# A helical minibinder against a fish CARD domain

The target, a CARD domain-containing protein from Percomorphaceae (possibly just one domain of it): PSGLGFTSCSNPDFSSLPADEHFVDKYQIELINRVSNVDEILDELLQKKVIIRQKYAFIRSQKTSYDKMRELFPCLEAGEDCKDIFYEILTRLEKYLISDLQKKK

The starting binder, 92 residues long: MRRLVRALFRFMRRFRRDNPGEAEQEFMQLVREVRYLRRIVNQGFSNYTIRRAAYKIARIMNAIWRKVRSQRTKMRLVRIMNRIMRAIRALQ

The predicted pose of the binder on its target:
Amino acid sequence: PSGLGFTSCSNPDFSSLPADEHFVDKYQIELINRVSNVDEILDELLQKKVIIRQKYAFIRSQKTSYDKMRELFPCLEAGEDCKDIFYEILTRLEKYLISDLQKKK
Amino acid sequence: MRRLVRALFRFMRRFRRDNPGEAEQEFMQLVREVRYLRRIVNQGFSNYTIRRAAYKIARIMNAIWRKVRSQRTKMRLVRIMNRIMRAIRALQ
């Protein structure tokens, strides 16, 4: 038989498990351009310790939402957990934007 | 998903007991990722984030599967990986 005679641990095809780009990376440009609730997002990121107070103050001082978002994204490169927290905040504070982006395929 | 987290911790304890020192780097990574999964499940993170974490755990278990020699352990790995995939599908 086609290898089925061993039946137990005959190499399940888990090597093909999806490895997909994180949502916030995939839509980085759209998020920079369209997120409007940046100050509220920054407040939550500080509270959850994703960014330290020095970075928070610097980003908060930028003149536009666009500039704030551009300065925020490098801070998220610390890890996937930072991006996860950011995504969760976005689903609450930018729910229509996130919903719209999830419909784009 | 809470049931999957409990099963993952039971698996890790059994694996360490039965396979001391095998796939040490991958096992340490598995422990970190299962602890992270527990945290985000307990905090009520979105299905999107939970699914990503569960997929990562399955990939680590596949790497462990390639390194272990015991057929009994390989069978347990297949069973827990299939359980992960079922839990992911149930998130839909």

The site combined an acidic helix on the target, carrying Glu80, Asp81, Asp84 and Glu88, with a mostly looped stretch from Cys9 to Phe23. The binder laid its helix 3 across this surface, flanked by helix 2, a short loop and helix 4. Every structure and outcome here came from computation, not from experiment.

In each trial, a script made swaps in the parent sequence, meaning the best design up to that point.

## The first turns of helix 3

Trial 1 added Y48F+R52F to the binder, which was predicted to make binding far weaker. The binder's Tyr48 had hydrogen-bonded to the backbone of target Phe23, while Arg52 formed salt bridges with target Asp20 and Glu80. Phenylalanine can do neither, a plausible reason why the variant had no reliable pose.

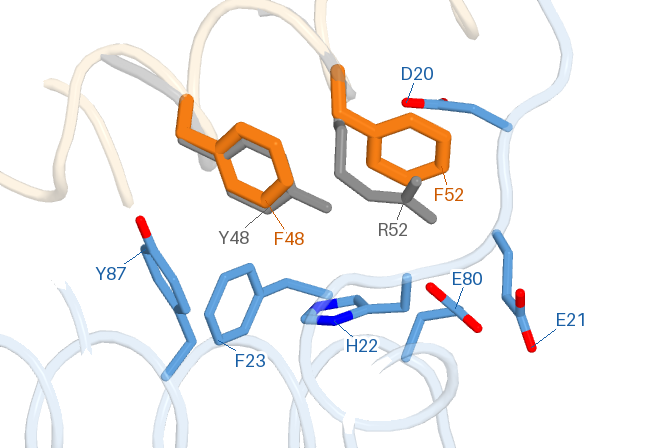
Y48F+R52F overlaid on the parent's pose near target Asp20, Phe23, Glu80 and Tyr87, with old side chains gray, new ones orange and target residues blue. In every panel, a dashed line is a polar contact in that particular model; some don't hold up in repeat predictions, and the text doesn't count them.

Carrying R52H+R66Q in trial 2, the modelled complex appeared far less stable than the parent's and could not be placed with confidence. The binder's Arg66 had only grazed target Ser15, so suspicion fell on position 52. Histidine is shorter than arginine and mostly uncharged, a poor fit between acidic side chains.

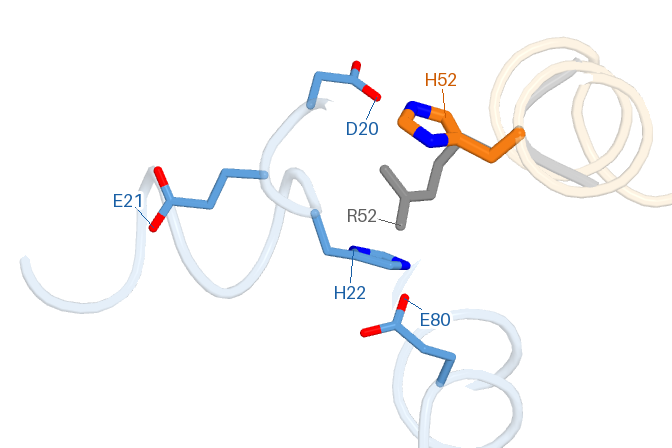
R52H overlaid on the parent's pose beside target Asp20, His22 and Glu80.

## Helix 4, the loop and the length of helix 3

Trial 3, V78Q+M81F, showed essentially no change in predicted affinity. Binder position 78 traded packing on target Cys9 for a hydrogen bond to the Ser10 backbone, and position 81 moved from target Phe14 to Pro12 and Asp13. Contacts also shuffled around target Leu17 and Asp20. Gains and losses may have cancelled, and the parent sequence stayed.

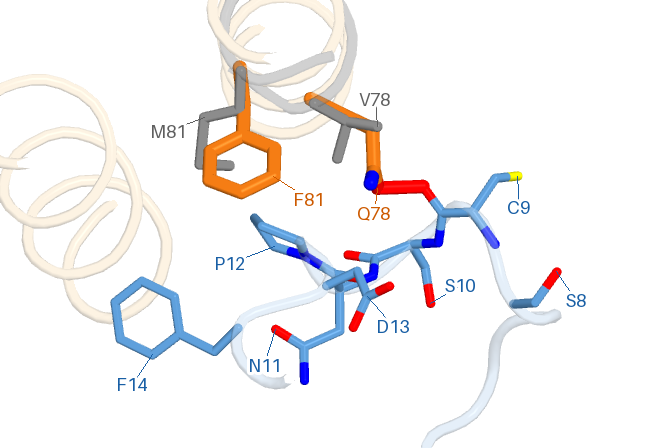
V78Q+M81F beside the target stretch from Ser8 to Phe14.

Trial 4, F45I+M81L, was predicted to be a much worse binder, with no dependable pose. The binder's Phe45 had rested on target Asp84 and Glu88, and Met81 on target Phe14. Both replacements were still hydrophobic, so shape or reach may have mattered, although neither swap could be singled out.

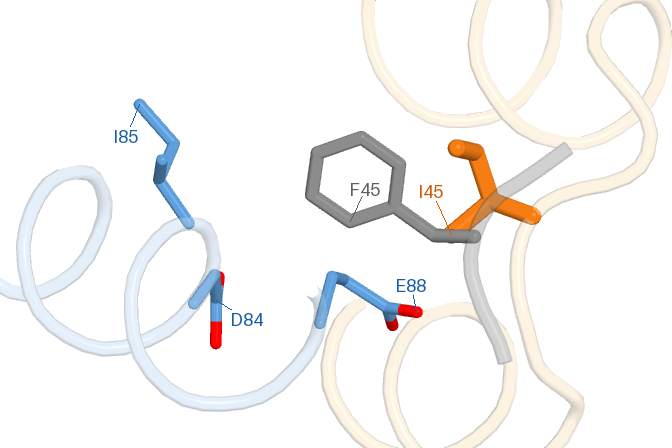
F45I next to target Asp84, Ile85 and Glu88.

In trial 5, adding T49R+R52S was expected to weaken binding greatly, and no trustworthy pose emerged. The binder's Thr49 had packed on target Asp84 and hydrogen-bonded to Glu88, while serine at 52 was too short and neutral to inherit the salt bridges. Putting an arginine one turn away evidently did not compensate.

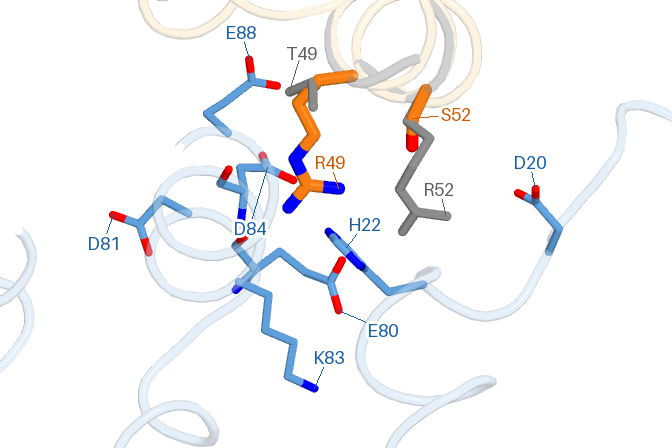
T49R+R52S overlaid on the parent's pose near target Asp20, Glu80, Asp84 and Glu88.

With F45D+W65Q in trial 6, the computed complex looked far less stable, and its arrangement was uncertain. The binder lost aromatic rings at both ends of the site, including Trp65, which had covered target Cys9 and Pro12. The new Asp45 would also have brought negative charge toward target Asp84 and Glu88, probably inviting repulsion.

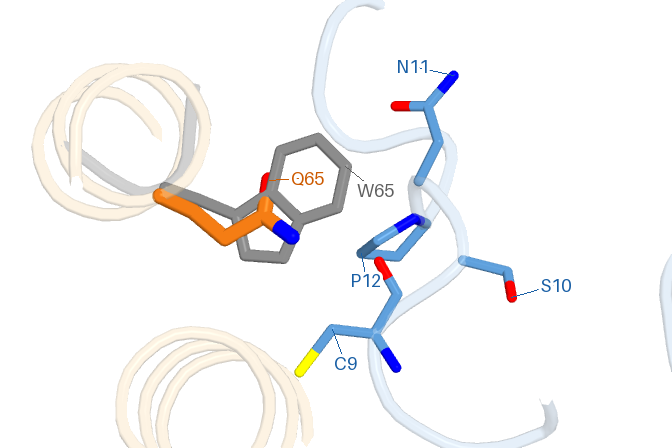
W65Q overlaid on the parent's pose beside target Cys9 through Pro12.

Trial 7, R59D+K74E, brought a large loss in predicted affinity and no convincing pose. The binder's Arg59 had lain against target Leu17 and hydrogen-bonded to the Pro18 backbone, whereas Lys74 had no lasting contact. Aspartate lacks arginine's reach and donor groups, and both swaps reversed a positive charge against an acidic site.

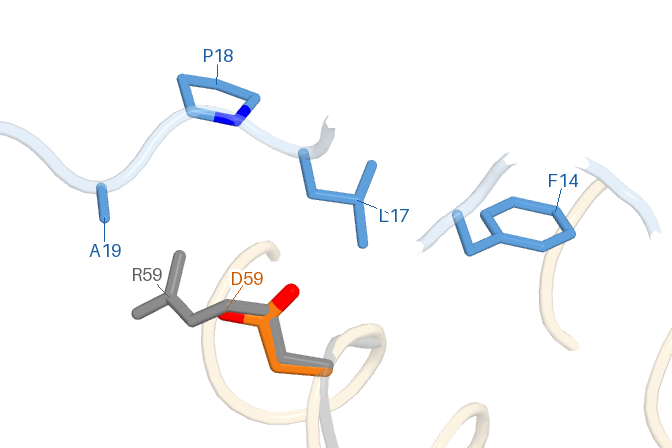
R59D overlaid on the parent's pose near target Phe14, Leu17 and Pro18.

## The loop and the middle of helix 3

Trial 8, S46T+A58I, was predicted to be a better binder and became the parent sequence. The binder's Thr46 kept serine's backbone and side-chain hydrogen bonds to target Glu88 and added packing on Tyr87 and Glu88. Ile58 reached target Phe14, where alanine had only brushed Leu17, though Arg59 lost its packing on that leucine. Either swap, or both, may have helped by filling space.

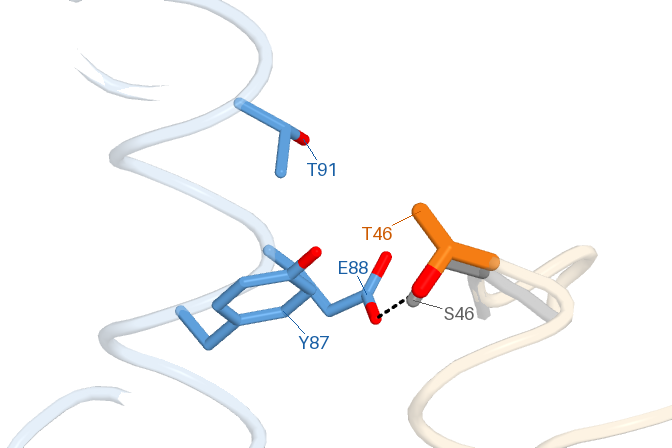
S46T beside target Tyr87, Glu88 and Thr91.

Adding I58Y+R66L in trial 9 was predicted to make binding much weaker, and the binder found no clear position. Its Arg66 had been marginal, just touching target Asn11. Tyrosine may have been too bulky where Ile58 met target Phe14, although the lost positive charge could also have counted.

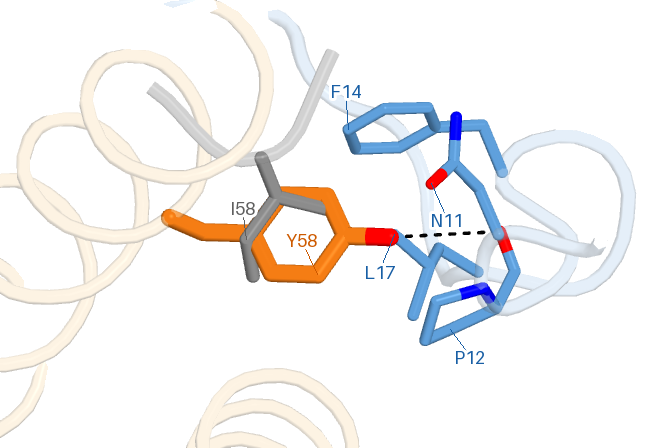
I58Y near target Asn11, Pro12, Phe14 and Leu17.

Carrying T49N+N62D in trial 10, the modelled complex appeared far less stable than the parent's. The binder's Asn49 kept threonine's contacts and added a hydrogen bond to the backbone of target Asp84. Asp62 lost only light touches on target Asn11, Pro12 and Phe14, and some packing appeared elsewhere. These contacts did not explain the drop, though the added negative charge was a possible cause.

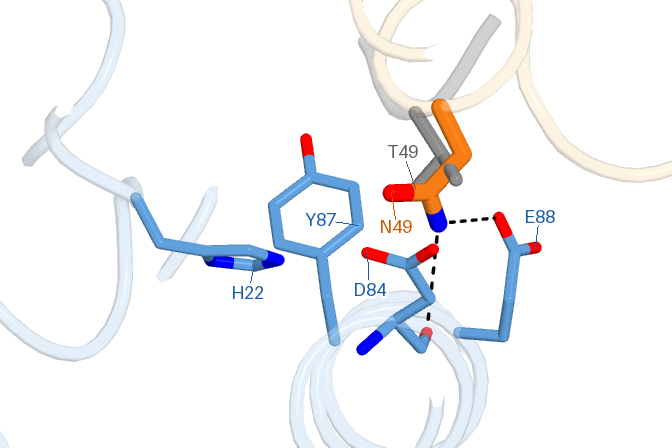
T49N among target His22, Asp84, Tyr87 and Glu88.

Trial 11, A53H+V68S, gave a gain in predicted affinity and was carried forward as the parent sequence. The binder's Ala53 had made no stable contact, but histidine reached target Asp84 with a hydrogen bond. Position 68 stayed off the target, and Trp65 lost packing on target Ser10. The new bond was the likeliest explanation, but His53 was never tested alone.

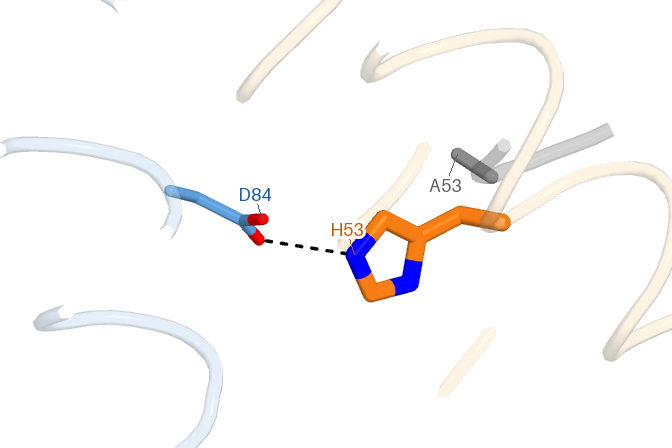
A53H beside target Asp84.

## Helix 4 and the flanks of the site

Trial 12, K74R+M75Q, was computed to be a roughly neutral change and was not kept. Neither binder position held a persistent contact before or after, and position 74 stayed positive. The binder's Asn62 slipped off target Phe14 with no apparent cost.

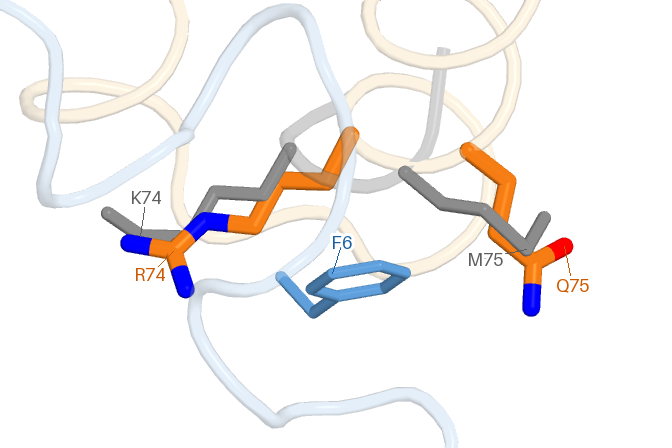
K74R+M75Q near target Phe6.

In trial 13, adding Y48F+Q71L was expected to make binding far weaker. The binder's Phe48 still packed on target Phe23 and Tyr87, but had no hydroxyl to bond to the Phe23 backbone. Leu71 gained packing on target Cys9, where glutamine had only skimmed Thr7. Together with trial 1, this suggested that the hydroxyl mattered, although both trials included another swap.

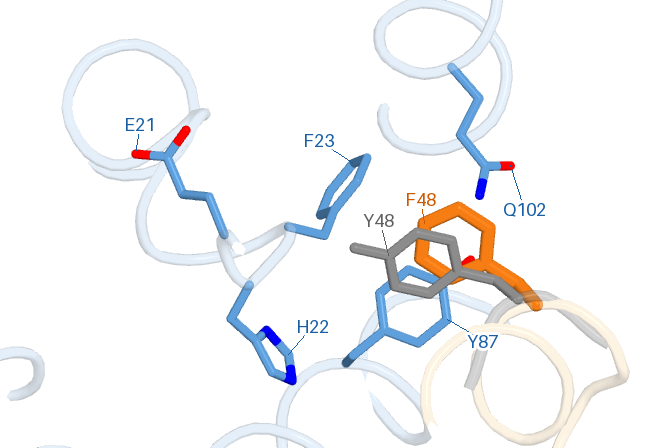
Y48F beside target His22, Phe23 and Tyr87.

With R59A+M81L in trial 14, the predicted complex looked much less stable, and the pose shifted. In this parent, Arg59 had packed on target Leu17, bonded to the Pro18 backbone and formed a salt bridge with Asp20. Alanine gave up all of that. The binder's Leu81 kept target Phe14 but lost Pro12, which Trp65 picked up. Losing the arginine was a plausible cause, yet M81L had also been part of the drop in trial 4.

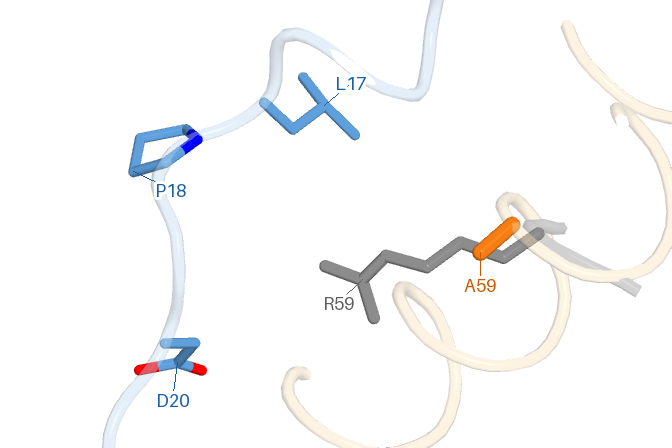
R59A near target Leu17, Pro18 and Asp20.

Trial 15, Q71E+M75F, left predicted affinity about the same, so the parent sequence stood. The binder's Gln71 had scarcely reached target Thr7, and neither new side chain settled on the target. An extra negative charge seemed tolerable at this fringe.

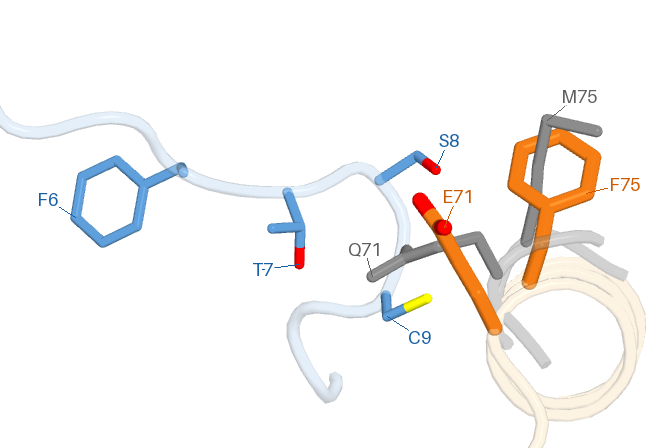
Q71E+M75F near target Phe6 through Cys9.

Trial 16, F45L+V78T, was predicted to be a worse binder. Its Leu45 still packed on target Glu88 but no longer on Asp84, and Asn62 lost target Phe14. Thr78, replacing a valine that grazed target Pro12, packed on Ser10 and bonded to its backbone. Since a similar bond had accompanied a neutral result in trial 3, the missing ring at 45 was the stronger suspect.

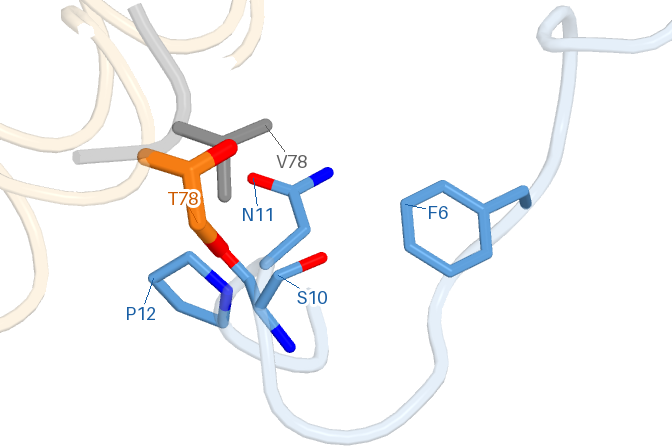
V78T beside target Phe6, Ser10, Asn11 and Pro12.

Adding Y36E+R52F in trial 17 was predicted to weaken binding sharply. The binder's Tyr36 had packed on target Asp81 and hydrogen-bonded to Asp84, whereas glutamate, perhaps repelled, only brushed Gln102. Phe52 packed on target His22, Phe23 and Tyr87 but could form no salt bridges. The pose moved, with the binder's Phe45 leaving the acidic helix for target Gln102 and Lys103, and Thr46 losing its backbone bond to Glu88.

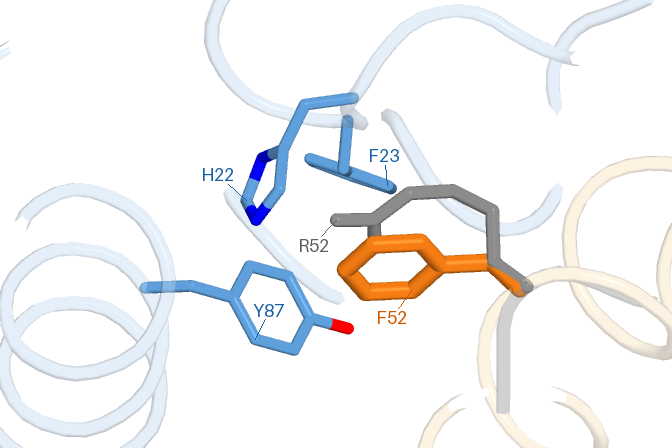
R52F beside target His22, Phe23 and Tyr87, with the earlier binder overlaid on the new pose.

## The whole interface

The best design came from trial 11 and carried S46T+A53H+A58I+V68S. It was predicted to bind far better than the starting binder, with a confidently modelled interface.

Its sequence: MRRLVRALFRFMRRFRRDNPGEAEQEFMQLVREVRYLRRIVNQGFTNYTIRRHAYKIIRIMNAIWRKSRSQRTKMRLVRIMNRIMRAIRALQ

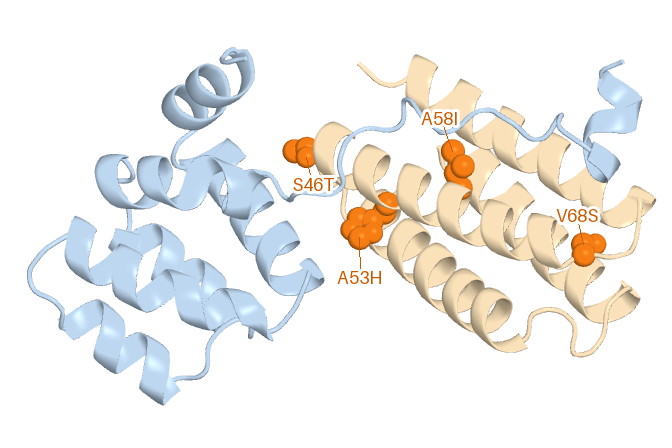
The whole final complex, with the target pale blue, the binder pale orange and side chains that differ from the start as orange spheres.

Because swaps came in pairs, the preferences at single positions remained inferences. The predictions favored long, positive side chains on binder helix 3, with Arg52 bridging target Asp20 and Glu80, and Arg59 reaching Leu17, Pro18 and Asp20. Along the acidic helix they favored hydrogen-bond donors, with binder Tyr36 and His53 on target Asp84, and Thr46 and Thr49 on Glu88.

Packing appeared to need particular shapes. The favored binder had a phenylalanine ring at 45, and a tyrosine at 48 whose hydroxyl met the backbone of target Phe23. Ile58, Asn62 and Met81 gathered around target Phe14, and Trp65 covered Phe6 and Asn11. Binder positions 71 and 75 looked more forgiving.

The predictions argued against replacing Arg52 or Arg59, removing the Tyr48 hydroxyl or the Phe45 ring, and putting tyrosine at 58 or leucine at 81. They also disfavored every variant that placed an acidic side chain at binder position 36, 45, 59 or 62.